Scientist: The target is the protein with UniProt accession Q0ATU2: MLDKKARIRTSREYRNVFEKGKRLSGRFLIIYYVENALDNNRFGFITNKKIGMAVIRNRIKRQLRAIVREYQGQVKNKHDIVLVARAGIGKSSFEGMEKDYIAIMKKAGLFARNANKID

The starting antibody Fv, numbered sequentially along each chain, is: VH: EVQLVESGGGLVQPGGSLRLSCAASGFTVSDNWMNWVRQAPGKGLEWVSIIYRRGSTDYASWAKGRFTISRDNSKNTLYLQMNSLRAEDTAVYYCAREYGSWEYYFDYWGQGTLVTVSS VL: AYDMTQSPSTLSASVGDRVTITCQASQSIDSWLAWYQQKPGKAPKLLIHKASSLESGVPSRFKGSGSGTEFTLTISSLQPDDFATYYCQQYDSYSGEAYTFGGGTKVEIK

Folding the sequences together gives this model.
Amino acid sequence: MLDKKARIRTSREYRNVFEKGKRLSGRFLIIYYVENALDNNRFGFITNKKIGMAVIRNRIKRQLRAIVREYQGQVKNKHDIVLVARAGIGKSSFEGMEKDYIAIMKKAGLFARNANKID
Amino acid sequence: EVQLVESGGGLVQPGGSLRLSCAASGFTVSDNWMNWVRQAPGKGLEWVSIIYRRGSTDYASWAKGRFTISRDNSKNTLYLQMNSLRAEDTAVYYCAREYGSWEYYFDYWGQGTLVTVSS
Amino acid sequence: AYDMTQSPSTLSASVGDRVTITCQASQSIDSWLAWYQQKPGKAPKLLIHKASSLESGVPSRFKGSGSGTEFTLTISSLQPDDFATYYCQQYDSYSGEAYTFGGGTKVEIK
């Protein structure tokens, strides 16, 4: 589970990332990311009702949080990063989501130079 | 030297089943993302299925429910079980290894095995 | 569904010619594109990844270029070994299907 200070928590914090951040689309995910003024990263997770019922959306959020937690030590610091689930994500396996997350984060240049878990 | 050798192709009637094998050497199948890609006679390439390093699977939408990718790690062998075969499934089936840096392209391919679905 | 459009479908050329093959994506794929060569009865062989990065052992006469939606594969001086079919493949996660291939370009002897 992500630490409290590694979570984007307020509507204002989310809005800042959407308004000021860069956007990259993946197979199952879209990320928005922006530099923050902190010493750490913060992560946010968005699933909309097009994905499915609340049980399905909550499963997807848990899976995405687990993926982010696994690789958070590899991410460059000082970024707010919002993961937005695309409508088709419910058909993806956990490892499909993981692969997509790593691919999009590499494309964004958000992994540190010595990010050995992703090789 | 990396090698992939497909086998198990042949002539089968519509509605029939066939199991393809892909024997790998020079690398460990379970350390890699392994794929099936097919090519109908005189046509282009079409992705079929992936098995991820930890055993999760994903399929092209038209294959899901009819085709099953699997592997036997003790034999270093990838499989594709094909059920409810149709004439449009006639193709050469290749196994292919994805490049290991979490990108989605294929660095090694087998020579393929021909599946013909005809009455 | 995200399409890759490859042109021409067939191209006739002579040894020594400069050959250019085009691949277009329906949406931007940045530089996440690979090129493959396939000879009759053989498996595809990877030539180029990330639009312009040549694979080890691929002759320097092959050059990939482009970004966004339009990409080219150029063979600066066609050799007898280069008569084959060439496929592009997008691998941008944005496309929704990471493994979408172009329809192919067959390069034939004139």

All structures and binding changes here are computed predictions, not measurements.

True or false: VH W33Y/I50V is predicted to weaken binding.

Colleague: Probably true, so the starting Fv remains the working design. In CDR-H1, tyrosine rests against target K99 as tryptophan does, and VH position 50 makes no lasting contact either way. VL Y99 gains a hydrogen bond to target K99, but VH W102 leaves that lysine and VH Y104 loses its bond to the backbone of target D100. Neither mutation can be blamed individually.

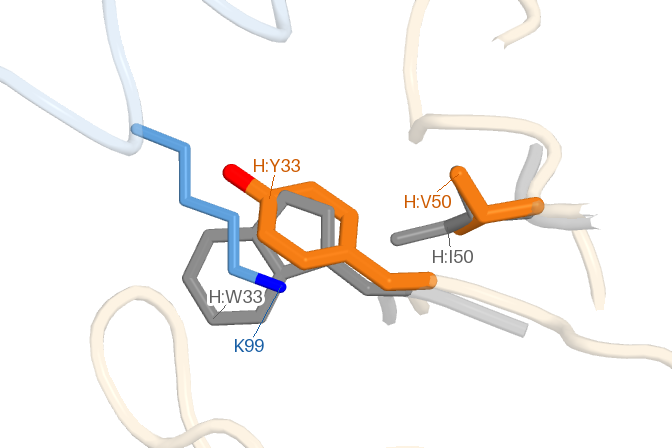
VH W33Y/I50V beside target K99, with old side chains gray, new ones orange and target residues blue. Dashes in these pictures mark polar contacts in a single prediction; the text goes by what most predictions agree on, which may be fewer bonds.

Scientist: Is VL Y91W/S93E likely to hurt the interaction?

Colleague: No, it is predicted to help, and it becomes the working design. In CDR-L3, Y91 has a backbone hydrogen bond to target K107, whereas W91 lies against target G26, R27 and R86. VL S93 contacts target R27, while E93 forms a salt bridge with target R86 and hydrogen bonds to the backbone of A87 and G88. A broad indole suits arginine's flat face, and a carboxylate suits both its charge and backbone amides, so either mutation could contribute.

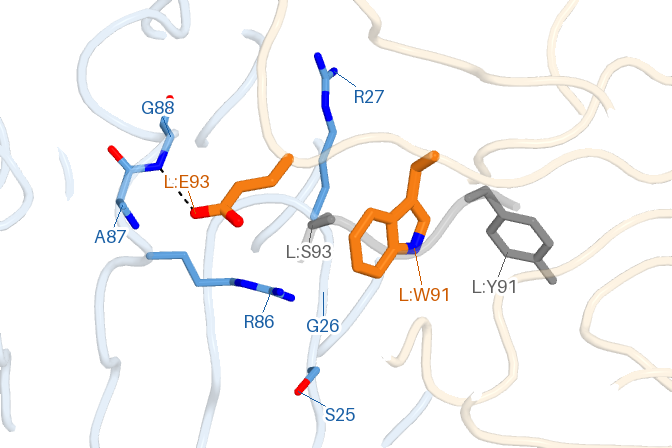
VL Y91W/S93E, with the old binder laid onto the new pose, near target G26, R27, R86, A87 and G88.

Scientist: Does the VH W33E/S101Y/Y104Q variant hold on more tightly?

Colleague: Seemingly not; its predicted grip loosens greatly, and it is set aside. In the working design, VH W33 leans on target K99, VH S101 grazes target D119, and VH Y104 sits against target R27 and D100, hydrogen bonding to the latter. The variant cannot be placed reliably, so its contacts are unknown. Losing two aromatic surfaces is a plausible cause.

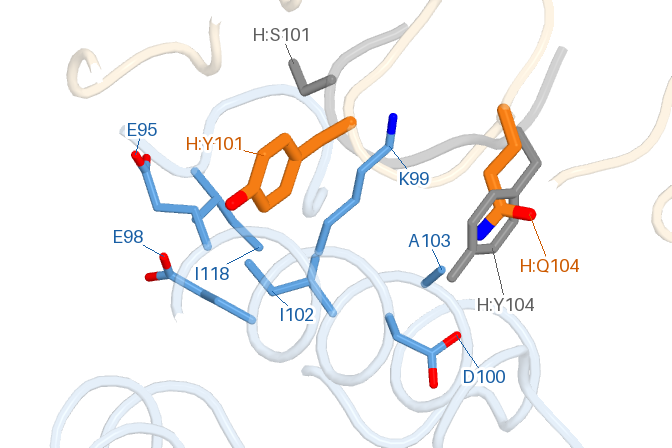
VH S101Y/Y104Q with target residues including K99, D100, I102 and A103.

Scientist: Does VH W33Y/D58E strengthen binding?

Colleague: Yes, predicted binding strengthens, and both mutations are carried forward. VH Y33 keeps the contact with target K99, though VH W102 again loses it. In CDR-H2, D58 hydrogen bonds to target S93, while the longer E58 makes a salt bridge with target R27. That reach is a tempting explanation, since W33Y also appears in a probably weaker variant, but D58E is not tested alone.

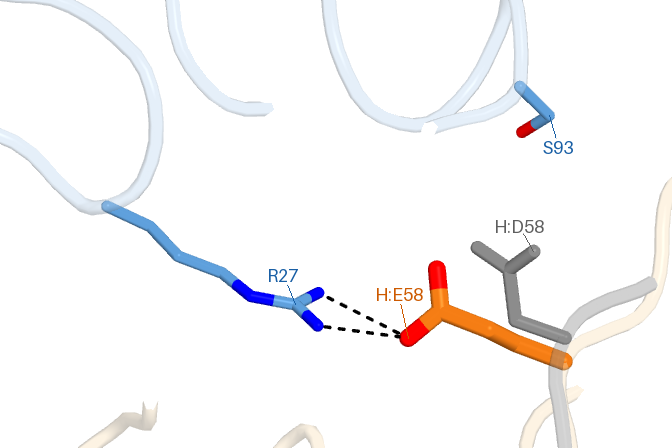
VH D58E with target R27 and S93.

Scientist: Classify binding after VH R53F/E103W as increased, decreased or unchanged.

Colleague: Sharply decreased in the prediction, so the working design stands. Beforehand, VH R53 in CDR-H2 only brushes target E95 and D119, and VH E103 in CDR-H3 hardly meets target K99. Afterward there is no trustworthy pose. Removing a positive charge near two target acids may matter, but such faint contacts don't explain so large a drop.

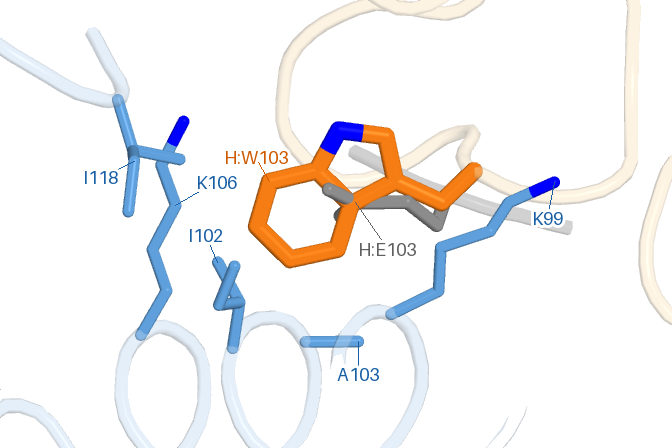
VH E103W with target K99, I102, A103, K106 and I118.

Scientist: What happens to binding in the VH S61D variant?

Colleague: It is predicted to go down, and the mutation is dropped. Neither serine nor aspartate at this framework position holds a target contact. Elsewhere, VL D30 loses its salt bridge to target K107 and VL W91 comes off target R86, while VH gains contacts, including a bridge from its R54 to target E95. The effect looks indirect, and its cause is unclear.

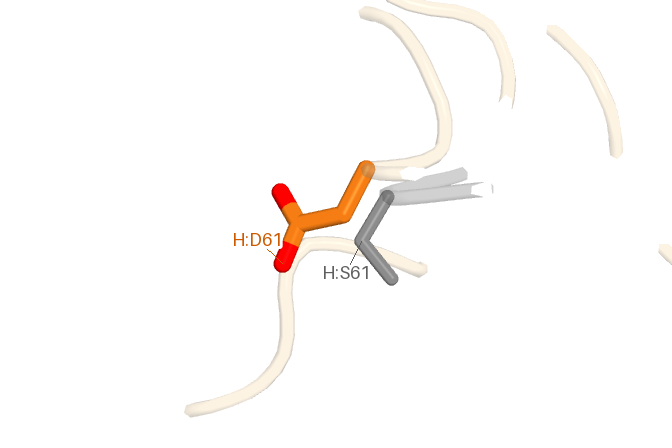
VH S61D, with no target residue close enough to be drawn.

Scientist: True or false: VH S61D/VL E93D makes a weaker binder.

Colleague: True, it is predicted to be much weaker, and it is not kept. VH position 61 still makes no contact. VL D93 retains the salt bridge to target R86, but lacks glutamate's close fit against R86 and G88 and its bonds to the target backbone at A87 and G88. Being one methylene shorter may cost it here, on top of the penalty S61D carries alone.

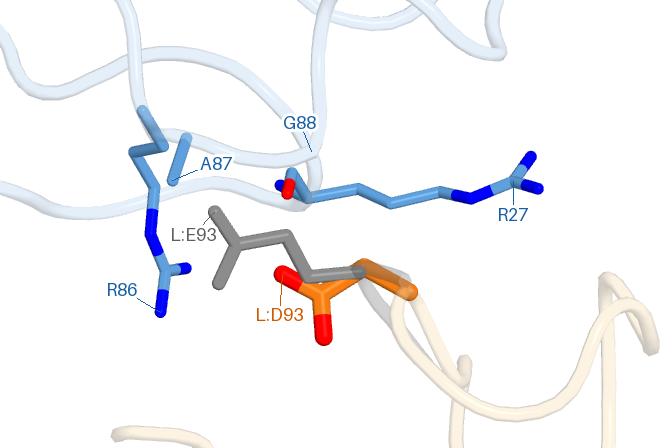
VL E93D with target R27, R86, A87 and G88.

Scientist: Would you expect VL K50D to hurt the interaction?

Colleague: No, the modelled interaction stays about the same, and the working design is unchanged. This CDR-L2 lysine has no regular partner, while aspartate forms a salt bridge with target K107. However, VL D30 loses its own bridge to that lysine, among other shifts. One acid seems simply to replace another.

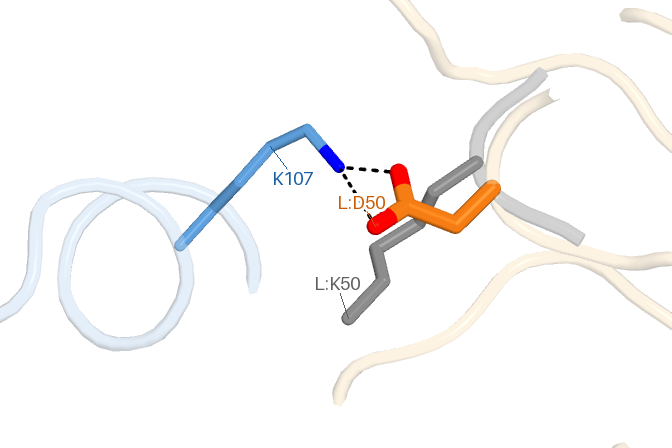
VL K50D with target K107.

Scientist: Does VH S61D/Y99G with VL E93S hold the target more tightly?

Colleague: Seemingly not; its computed grip stays similar, and it is not adopted. Neither VH position has a steady contact before or after. Back as serine, VL position 93 gives up target R86, A87 and G88 and settles against R27, while VL D30 gains a bond to the backbone of target S25. The contacts don't show why this is tolerated, but the glutamate is evidently dispensable in some combinations.

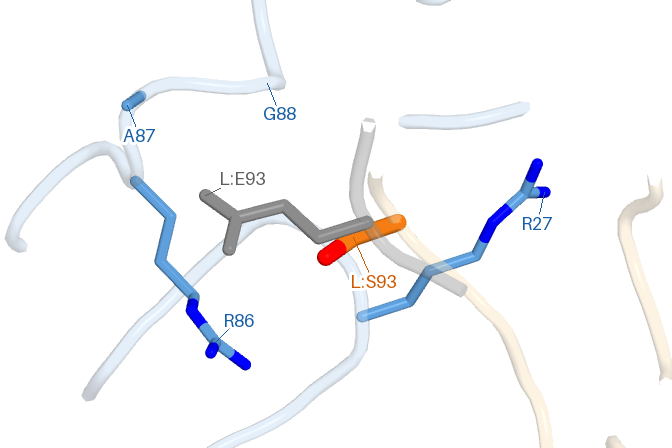
VL E93S with target R27, R86, A87 and G88.

Scientist: Does VH E103W/VL Y94F strengthen binding?

Colleague: Yes, it is predicted to, and this becomes the working design. Where VH E103 barely reaches target K99, tryptophan lies against both K99 and I102, a good chemical match for their hydrocarbon portions on this helix. VL F94 covers target A87 and G88 just as tyrosine does. The new packing points to E103W, though the pair is not separated. The earlier drop with VH R53F/E103W may therefore reflect R53F or that particular combination.

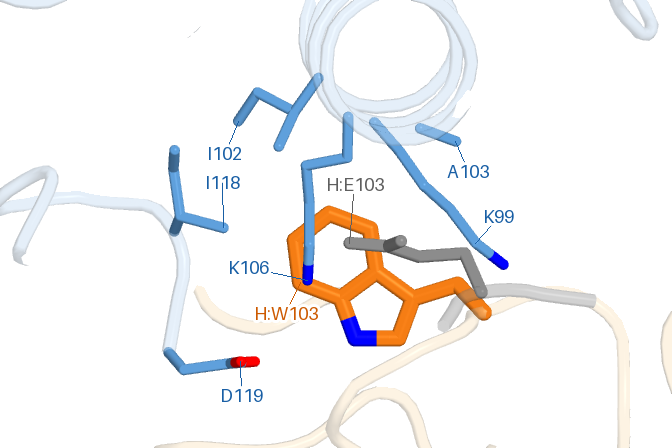
VH E103W with target residues including K99, I102, A103 and K106.

Scientist: How would you classify the effect of VH S61D/G100S on binding?

Colleague: Essentially unchanged in the prediction, so neither is kept. VH D61 still has no partner. In CDR-H3, G100 skims target K106 and D119, and serine skims I118 and D119 instead. VL W91 loses touch with target R86, without an evident cost here.

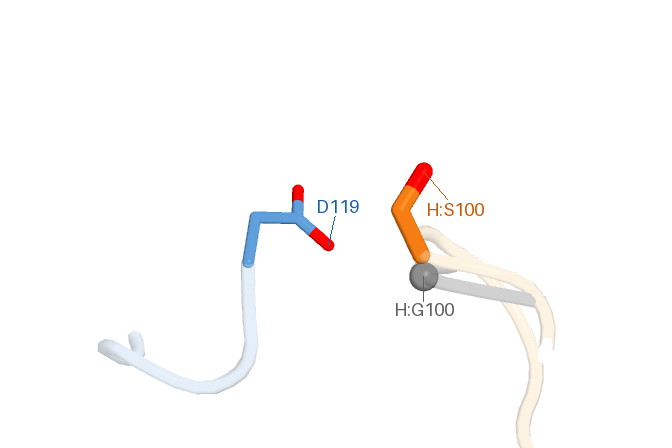
VH G100S with target D119.

Scientist: What happens to binding with VH Y99G/VL E93D?

Colleague: It is expected to stay put, and the working design does too. VH position 99 has no stable contact either way. VL D93 again keeps only the bridge to target R86. This time VH R53 and W103 gain polar contacts with target D119, and VH Y52 bonds to target R27. These may compensate, so the cost of the shorter acid appears to depend on its surroundings.

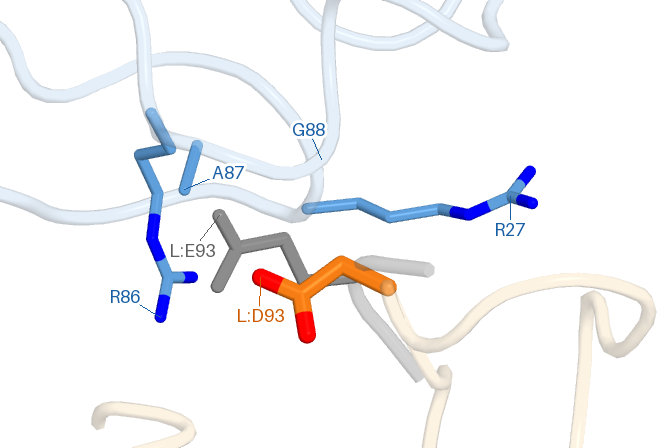
VL E93D with target R27, R86, A87 and G88.

Scientist: True or false: VH G100S/W102E with VL K50D weakens binding.

Colleague: False; predicted binding barely shifts, and the variant is not carried forward. VH W102 lies along target K106 and K107, whereas glutamate finds no lasting partner despite those positive charges. The backbone of VH S100 bonds to target K106, and VL D50 again takes over target K107 from VL D30. Gains and losses may roughly cancel.

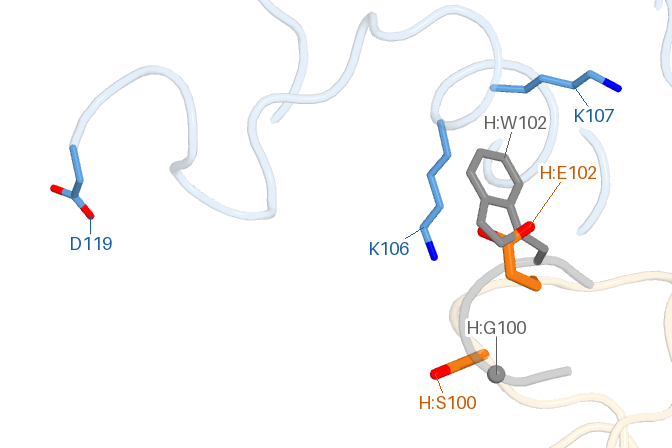
VH G100S/W102E with target K106, K107 and D119.

Scientist: Is VH G100S alone likely to hurt the interaction?

Colleague: No, the predicted interaction is about the same, so glycine stays. Serine only grazes target D119, much as glycine grazes K106 and D119. Its hydroxyl seems to find nothing useful at this edge of the interface.

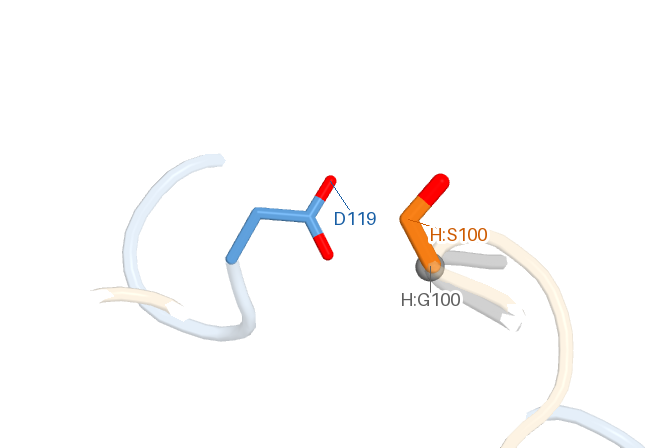
VH G100S beside target D119.

Scientist: Which design comes out best overall?

Colleague: The one with VH W33Y/D58E/E103W and VL Y91W/S93E/Y94F. It has a confidently modelled interface and is predicted to bind far better than the start: VH: EVQLVESGGGLVQPGGSLRLSCAASGFTVSDNYMNWVRQAPGKGLEWVSIIYRRGSTEYASWAKGRFTISRDNSKNTLYLQMNSLRAEDTAVYYCAREYGSWWYYFDYWGQGTLVTVSS VL: AYDMTQSPSTLSASVGDRVTITCQASQSIDSWLAWYQQKPGKAPKLLIHKASSLESGVPSRFKGSGSGTEFTLTISSLQPDDFATYYCQQWDEFSGEAYTFGGGTKVEIK

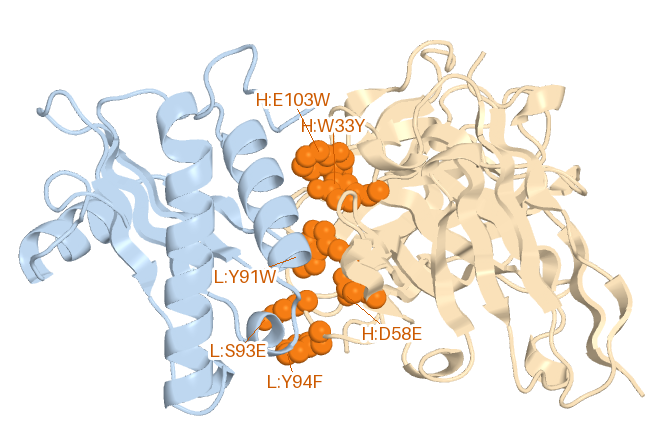
The whole final complex, with the target pale blue, the binder pale orange and side chains that differ from the start as orange spheres.

Scientist: What does this target want from a binder?

Colleague: The predictions favor aromatic rings against its lysines and arginines, with acids placed to meet their charges. Target K99 is surrounded by VH Y33, Y52, W103 and Y104 and paired with VH E98. Target R27 and R86 share VL W91 and form salt bridges with VH E58 and VL E93, respectively. Glutamate at VL 93 also reaches the target backbone at A87 and G88, where VL F94 supplies a ring. Target K107 takes VL D30 and W32, while the acidic patch at target E95 and E98 is met by VH R54, with VH G55 and S56 bonding to E95.

They disfavor making VH 33 and 104 nonaromatic alongside S101Y, and pairing VH R53F with E103W. VH S61D is never part of an improvement, and is especially costly with VL E93D. A second acid for target K107, or serine at VH 100, brings no predicted gain, so judge each new contact together with whatever it displaces.